Substitutions in a minibinder against PilT

The starting design was a helical minibinder of 79 residues, set against the twitching motility protein PilT from a Prolixibacteraceae bacterium (the target sequence may be one domain of it). All structures and binding outcomes here were estimated by computation, and none has been measured.

Target sequence: MRRFIDANILFATLNKEYPLFTWSSRLLSLQGKHNIELFISPLCLAIAFYFSSKKSGEKRQEKKIEMLRQHIRITTIDQNITDQAIQNKLIHDFENGLEYYSAIQNKCNCIITENQKDFYFIEIEAIGCEAYIMQLQLR

Starting design: SRERFQELFQELLQRVKANRPHLEAALEVLNVAAEFAARGDEAGMEATVALLESWVERLRRDPNSITAEEMERQVRELE

A model of the two together, with the target as the first chain:
């Protein structure tokens, strides 16, 4: 099961921001378990790292990133993805289009985000982090 | 703040998305930024943000003030 996560999930994990951290830390621990693979875009990674580096010290930031890289796969953004995002006229935020099409290229069937309304244009599920974890526990 | 990198890159993309060579250079800087982030390289990330600020500032004044070749060269200098 291939799941795309947004920058806010990564950021909450890096900075232990509650209440989301309770669920984001559990989500990241599932990488490679129960046939779950977690993906993030290079854009989301850069956003989360830049903001996190401004809040904390250099050495702690490097260790956090190293640990997260063990739990996440990074997608690519290429011309095919940008062309698809440009061609979809429903998209008002080009960045979200790039994220969506990078998830599609990696065959993700779900985007895990706290901002489901921002992904009004997608054809796969958008679900919050807590809701996703609760669904897994009901199995 | 976390919004600064995102705001700069979003504006860059909007200004260059119709110009394929410039868009390709913008995607190259994104991949470099992601590599700096993946390695925890704060100095490289700060240099990338400064480059984005410079590009956006120039493009705001004149869309023809920078060539894609100049953008590509400046990205290589980050590496």
């Amino acid at each position: 099961m291939r799941r795309f996560i947004d920058a806010n999930i990564l950021f909450a994990t890096l900075n232990k921001e509650y209440p989301l951290f309770t669920w984001s830390s559990r989500l990241l621990s599932l990488q490679g378990k129960h046939n779950i693979e977690l993906f993030i875009s290079p854009l989301c990674l850069a956003i989360a790292f830049y903001f996190s580096s401004k809040k904390s010290g250099e050495k702690r930031q490097e260790k956090k990133i190293e640990m997260l890289r063990q739990h996440i796969r990074i997608t690519t953004i290429d011309q095919n993805i940008t062309d698809q995002a440009i061609q979809n006229k429903l998209i008002h935020d080009f960045e979200n289009g790039l994220e969506y099409y990078s998830a599609i290229q990696n065959k993700c069937n779900c985007i895990i985000t706290e901002n489901q309304k921002d992904f009004y244009f997608i054809e796969i599920e958008a679900i919050g982090c807590e809701a996703y974890i609760m669904q897994l526990q009901l199995r | 703040s976390r919004e600064r990198f995102q705001e700069l890159f979003q504006e860059l993309l909007q200004r260059v998305k119709a110009n394929r060579p410039h868009l390709e250079a913008a995607l190259e800087v994104l991949n470099v930024a992601a590599e700096f982030a993946a390695r925890g390289d704060e100095a490289g990330m700060e240099a990338t943000v400064a480059l984005l600020e410079s590009w956006v500032e120039r493009l705001r004044r004149d869309p023809n003030s920078i060539t894609a070749e100049e953008m590509e060269r400046q990205v290589r200098e980050l590496e």

Three binder helices lay across a largely helical target surface. The first placed Phe5, Phe9 and Leu13 against the target's Ile47, Leu43 and Phe94, respectively. The second ran from a salt bridge between Arg20 and the target's Asp83, past target residues Gln79, Thr82 and Pro42, to Phe49. The third set Met45 and Val49 on the target's Tyr50 and paired Glu46 with its Lys54. Each trial was made on the best design so far, called the working design, and compared with it. All substitutions were in the binder.

Trial 1 combined L13F, E24Y and L27I, and predicted affinity increased greatly. In helix 1, Phe13 kept the leucine's contact with the target's Phe94 and also reached Glu95. In helix 2, Glu24 had touched only the target's Gln79, whereas Tyr24 lay across Gln79, Thr82 and Asp83 and hydrogen-bonded to Asp83. Ile27 shifted from the target's Thr82 to the nonpolar Ile77 and Leu98. The rings probably covered more surface, and the tyrosine removed a negative charge near an aspartate, but no single substitution could be credited. All three were carried forward.

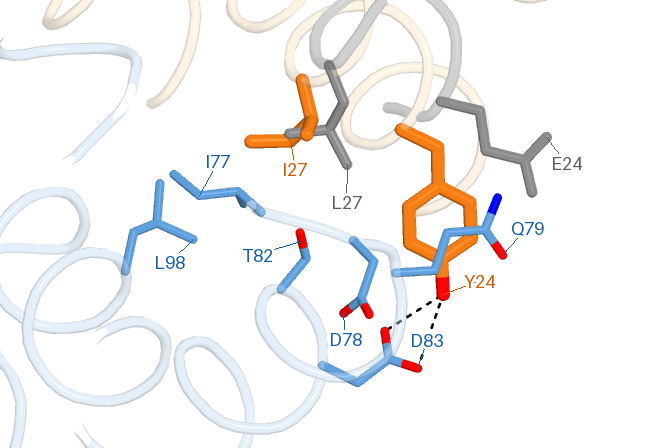
L27I and E24Y near target residues Ile77, Gln79, Thr82, Asp83 and Leu98, with old side chains gray, new ones orange and the target's residues blue. Each close-up shows one of several predicted models, with close polar atoms joined by dashes; only those that persist from model to model count as bonds in the text.

Trial 2 made K17F, R20G and F36A, which seemed in the model to hurt binding badly. No reliable pose emerged, so new contacts could not be read. Beforehand, Lys17 in the loop had grazed the target's Ile86, Phe36 had made no lasting contact, and Arg20 had held the salt bridge to Asp83. Losing that charge pair was a plausible cause, though the other substitutions may have disturbed the binder's fold.

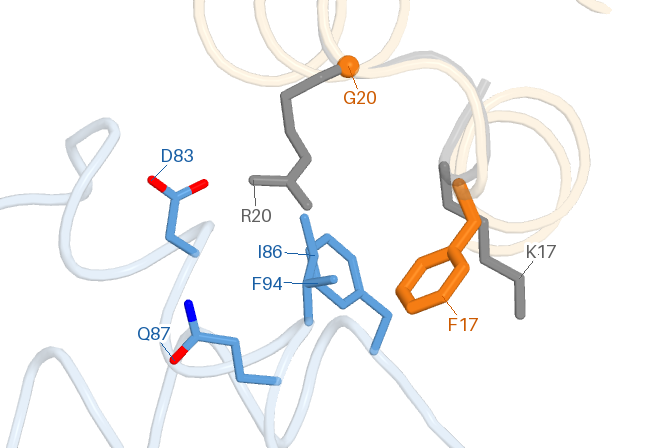
K17F and R20G near target residues Asp83, Ile86 and Phe94.

In trial 3, the binder carrying R2V formed a predicted interaction that roughly matched the working design's. Near the start of helix 1, valine touched the same target residues as arginine had: Phe11, Ile47 and Phe51. The positive charge appeared dispensable on this nonpolar patch, and the working design stayed as it was.

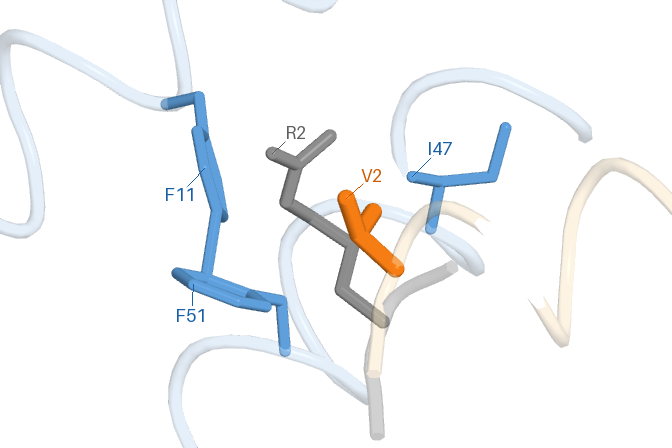
R2V beside target residues Phe11, Ile47 and Phe51.

Trial 4, R2Y, gave essentially no change in predicted binding. Tyrosine also rested on the target's Phe11, Ile47 and Phe51, but offering a ring to the two phenylalanines brought no evident benefit. Arg2 was retained.

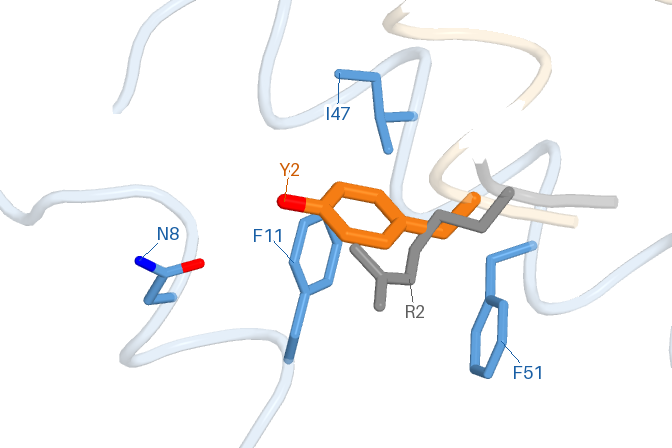
R2Y with target residues Asn8, Phe11, Ile47 and Phe51.

Trial 5 introduced F9L, G40N and M45L, and computed affinity decreased. Leu9 still met the target's Leu43, and Asn40, in the loop before helix 3, pressed on the target's Phe49 and Glu62, which glycine had only brushed. Leu45 kept the target's Phe49 and Tyr50 but lost Ala46. Branched leucine may have fitted less well than flexible methionine, though the three effects could not be separated. None was kept.

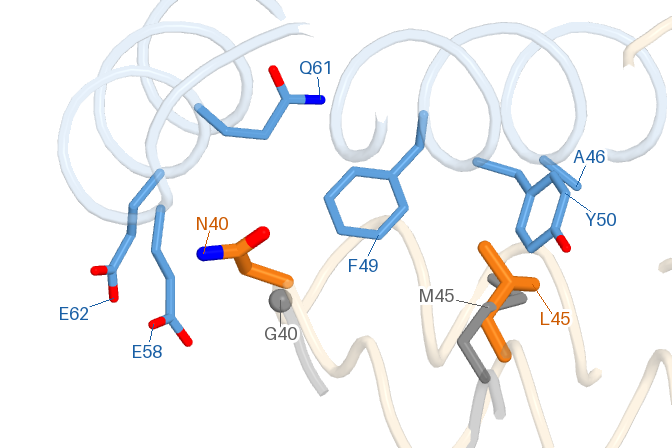
M45L and G40N near target residues Ala46, Phe49, Tyr50 and Glu62.

Trial 6 brought together R20S, I27T and D41Q, a set predicted to hurt binding. Serine was too short to reach the target's Asp83. Thr27 hydrogen-bonded to the target's Thr82 and touched Phe94, but gave up isoleucine's contacts with Ile77 and Leu98. Position 41 skimmed the target's Phe49 before and after. The new hydrogen bond apparently did not make up for the lost salt bridge and nonpolar packing, and the set was dropped.

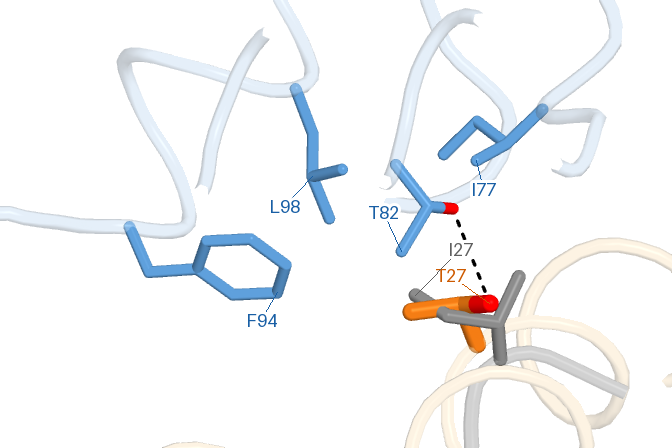
I27T among target residues Ile77, Thr82, Phe94 and Leu98.

With R20H and G40I in trial 7, the modelled interaction was far weaker than the working design's. The binder had no dependable placement, which left the cause uncertain. Histidine, shorter than arginine and mostly uncharged, would be a poor partner for the target's Asp83. Isoleucine might also have strained a loop where glycine had sat close to the target's Phe49 and Glu62.

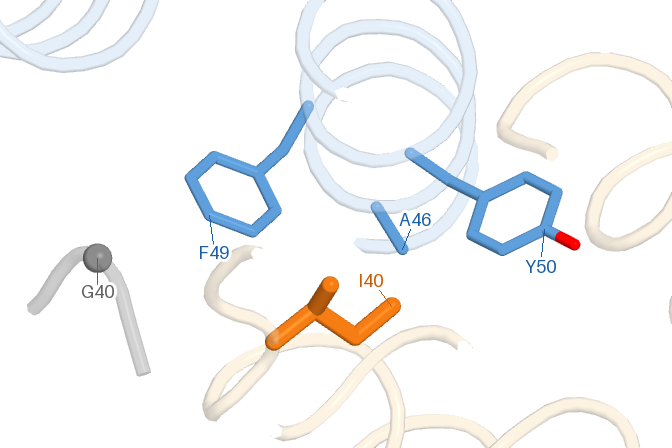
G40I near target residues Ala46, Phe49 and Tyr50, with the variant laid onto the earlier design's pose.

Trial 8 paired Y24E with V56I and gave a much worse predicted binder. Glu24 only grazed the target's Gln79, giving up the tyrosine's packing on Thr82 and Asp83 and its hydrogen bond. The neighboring binder residues Leu23 and Ile27 lost nonpolar contacts too. Position 56 had no regular target contact in either form, so the tyrosine's removal was the likelier cause.

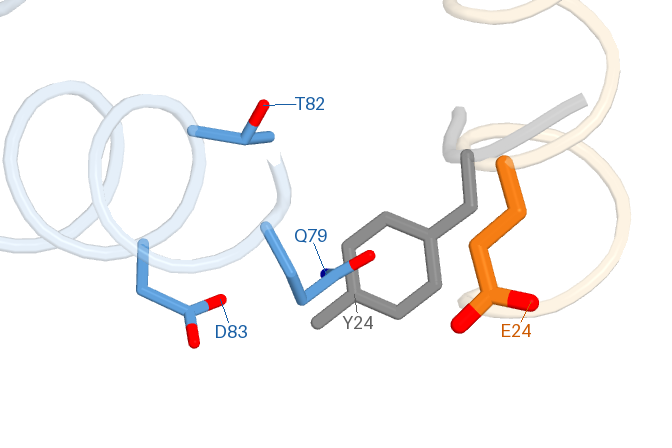
Y24E beside target residues Gln79, Thr82 and Asp83.

Trial 9 tested Q10R and E42P, and expected affinity increased. Gln10 in helix 1 had by then been making little contact with the target's Glu95, while Arg10 formed a salt bridge and a backbone hydrogen bond with it. At the start of helix 3, where proline is generally well tolerated, Pro42 stayed on the target's Phe49 and removed a negative charge close to Glu58. Either change could have improved the charge match with these acidic residues. Both entered the working design.

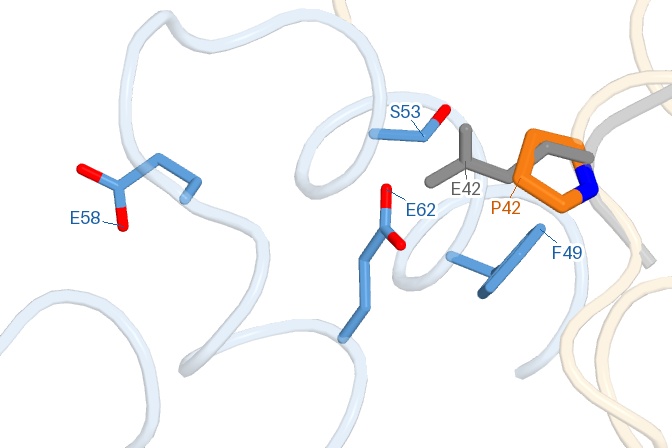
E42P near target residues Phe49, Ser53, Glu58 and Glu62.

Trial 10 made F5W, K17G and Y24H, which together seemed to hurt modelled binding severely. Trp5 stayed on the target's Ile47 and Tyr50 and exchanged Ala46 for Phe51, while position 17 remained marginal. His24 preserved the hydrogen bond to the target's Asp83 but no longer packed against it or Thr82. The binder's Arg10 and Phe13 also each lost a contact with Glu95. Tryptophan's bulk may have shifted helix 1, and histidine may have been too small to replace tyrosine.

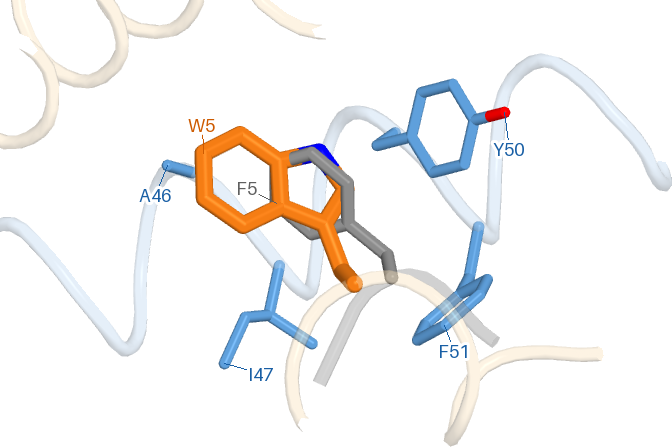
F5W against target residues Ala46, Ile47, Tyr50 and Phe51.

Carrying I27M in trial 11, the binder was predicted to interact about as strongly as the working design. Methionine kept the target's Ile77, Thr82 and Leu98 and added Phe94. The binder's Phe9 gained contacts around target residues Glu95 and Leu98 as Phe13 lost them, and Arg10 lost its backbone hydrogen bond. These gains and losses may have cancelled, and Ile27 stayed.

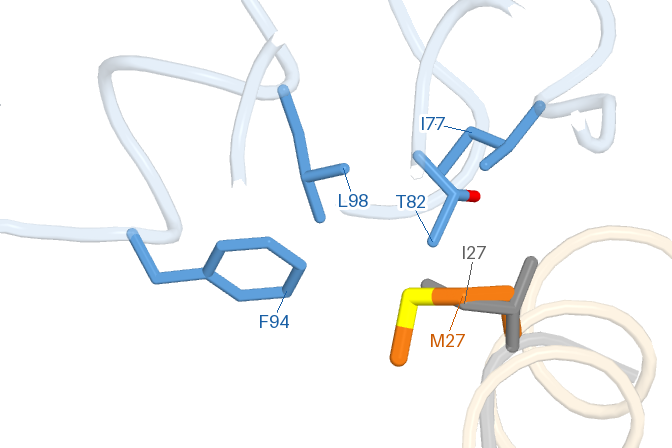
I27M among target residues Ile77, Thr82, Phe94 and Leu98.

Trial 12, F5L, gave a better predicted binder. Leucine held on to the target's Ile47 and Tyr50 and let go of Ala46. This substitution alone accounted for the gain, although the contacts did not explain it. A smaller side chain might have let helix 1 settle more comfortably, which would also fit the result of the trial containing tryptophan. Leu5 was carried forward.

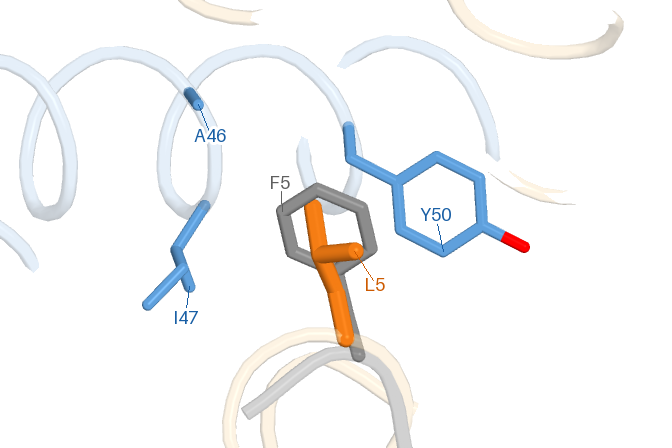
F5L against target residues Ala46, Ile47 and Tyr50.

Trial 13 combined R20G, Y24F and A38G, and predicted affinity fell. Gly38 kept the backbone hydrogen bond to the target's Arg69, which needs no side chain. Gly20 lost the salt bridge, and Phe24, lacking the hydroxyl, lost its hold on the target's Asp83 and Thr82 and barely reached Gln79. Both links to Asp83 thus went at once, probably loosening this end of helix 2.

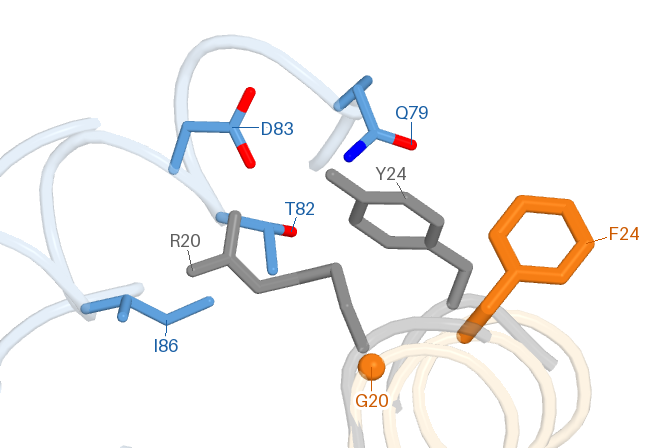
Y24F and R20G near target residues Gln79, Thr82, Asp83 and Ile86.

Trial 14 introduced F13Y, R20E and L30I, which were computed to hurt binding greatly. Tyr13 retained the target's Phe94 but lost Glu95 and Leu98, perhaps because its hydroxyl suited the site poorly. Glu20 put a negative charge beside the target's Asp83, turning an attraction into a likely repulsion. Ile30 met the target's Pro42 and Leu43 as leucine had, so suspicion fell mainly on the other two.

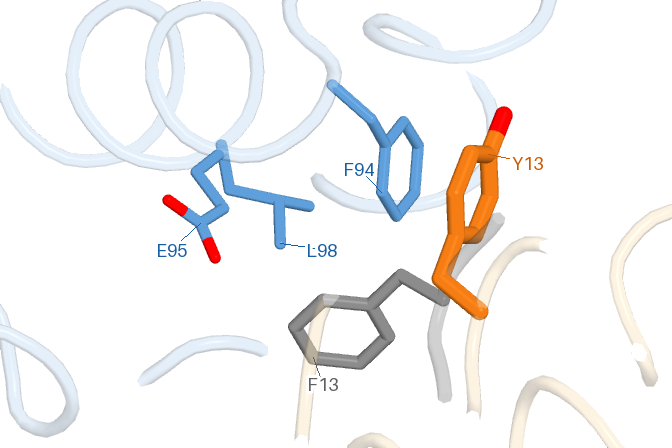
F13Y beside target residues Phe94, Glu95 and Leu98.

With F13N, G40D and E46I in trial 15, the predicted interaction was much weaker than the working design's. Small, polar Asn13 reached only Phe94 of the phenylalanine's three target partners. Asp40 leaned on the target's Phe49 but brought a like charge near Glu62, and Ile46 gave up the salt bridge to the target's Lys54. Any of the three could have contributed.

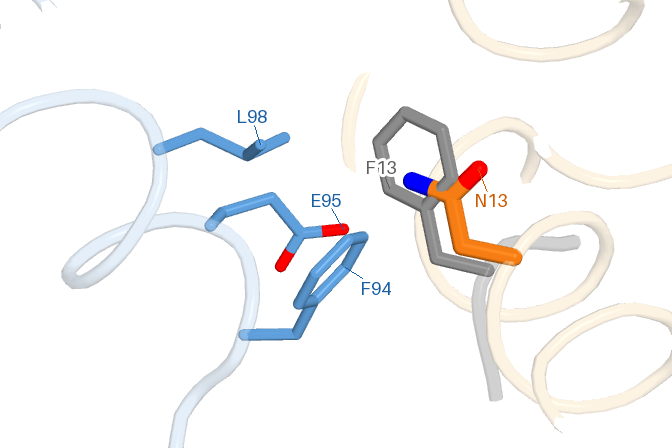
F13N beside target residues Phe94, Glu95 and Leu98.

Trial 16, F13L with Y24E, produced a far worse binder in the prediction. Both positions had returned to their starting residues. Leu13 touched the target's Phe94 and Leu98 but not Glu95, and Glu24 again had just a glancing contact with Gln79. The result supported the value of the two rings as a pair, without showing how much each supplied.

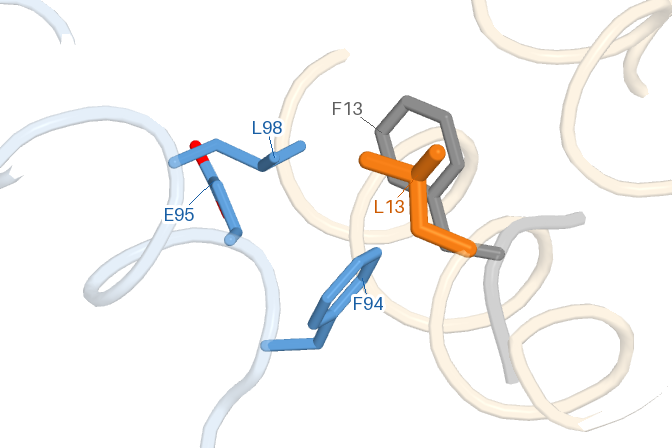
F13L beside target residues Phe94, Glu95 and Leu98.

Trial 17 paired Y24E with I27L, and modelled affinity decreased. Glu24 hydrogen-bonded to the target's Gln79 this time, but no longer reached Thr82 or Asp83. Leu27 kept the target's Ile77 and Thr82 and traded nonpolar Leu98 for Asp78. The recovered hydrogen bond may have been why the loss was milder than in the other trials with Y24E.

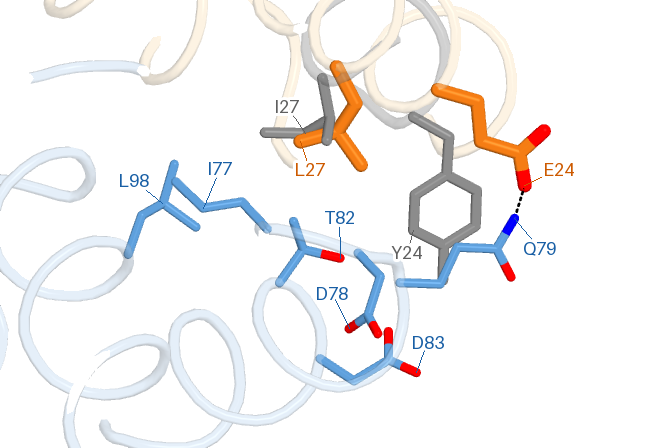
I27L and Y24E near target residues Ile77, Asp78, Gln79, Thr82, Asp83 and Leu98.

Trial 18 made R2G, which seemed not to matter for predicted binding. Arg2 had been resting on the target's Phe11 and Phe51 and forming a salt bridge with its Glu17, whereas glycine only brushed Ile47 and Phe51. Together with the valine and tyrosine results, this suggested that the side chain here contributed little despite its contacts. It was not adopted.

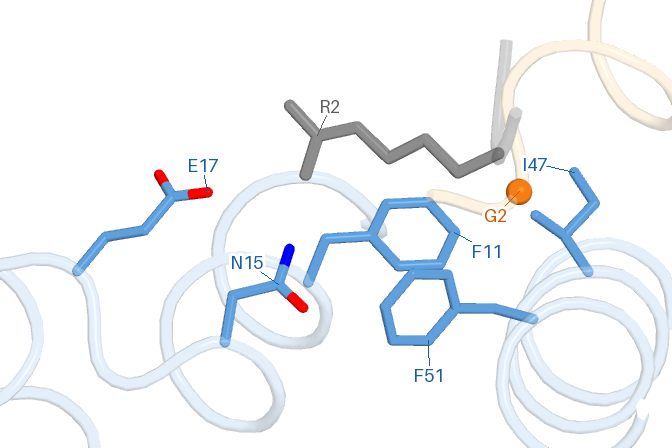
R2G near target residues Phe11, Glu17, Ile47 and Phe51.

The best design overall was the one from trial 12, carrying F5L, Q10R, L13F, E24Y, L27I and E42P. It was predicted to bind far better than the starting design, with a confidently modelled interface.

Final design: SRERLQELFRELFQRVKANRPHLYAAIEVLNVAAEFAARGDPAGMEATVALLESWVERLRRDPNSITAEEMERQVRELE

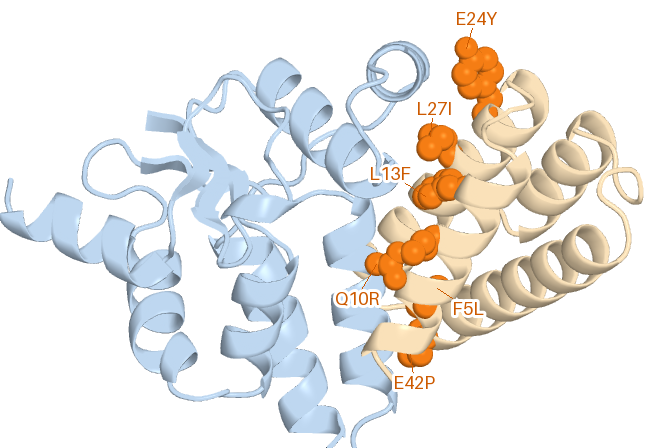
The whole final complex, with the target pale blue, the binder pale orange and side chains that differ from the start shown as orange spheres.

The predictions favored a binder that held the target's Asp83 with both Arg20 and Tyr24, and covered the patch around Ile77, Phe94 and Leu98 with Phe13 and a nonpolar residue at 27, either isoleucine or methionine. Every trial replacing Phe13, Arg20 or Tyr24 lowered predicted binding, though always alongside other substitutions. Leucine was preferred to phenylalanine at position 5, against the target's Ile47 and Tyr50, while position 2 accepted very different side chains.

Arg10 opposite the target's Glu95 and Pro42 near its Glu58 were favored as a pair. The best model also kept nonpolar Phe9, Leu30 and Met45 along the target's Leu43-to-Tyr50 stretch, Glu46 against its Lys54, and glycine at loop position 40. The predictions argued mainly against acidic side chains near the target's Asp83, Glu58 or Glu62, and against exchanging the packing at binder positions 13, 24 and 27 for smaller polar residues.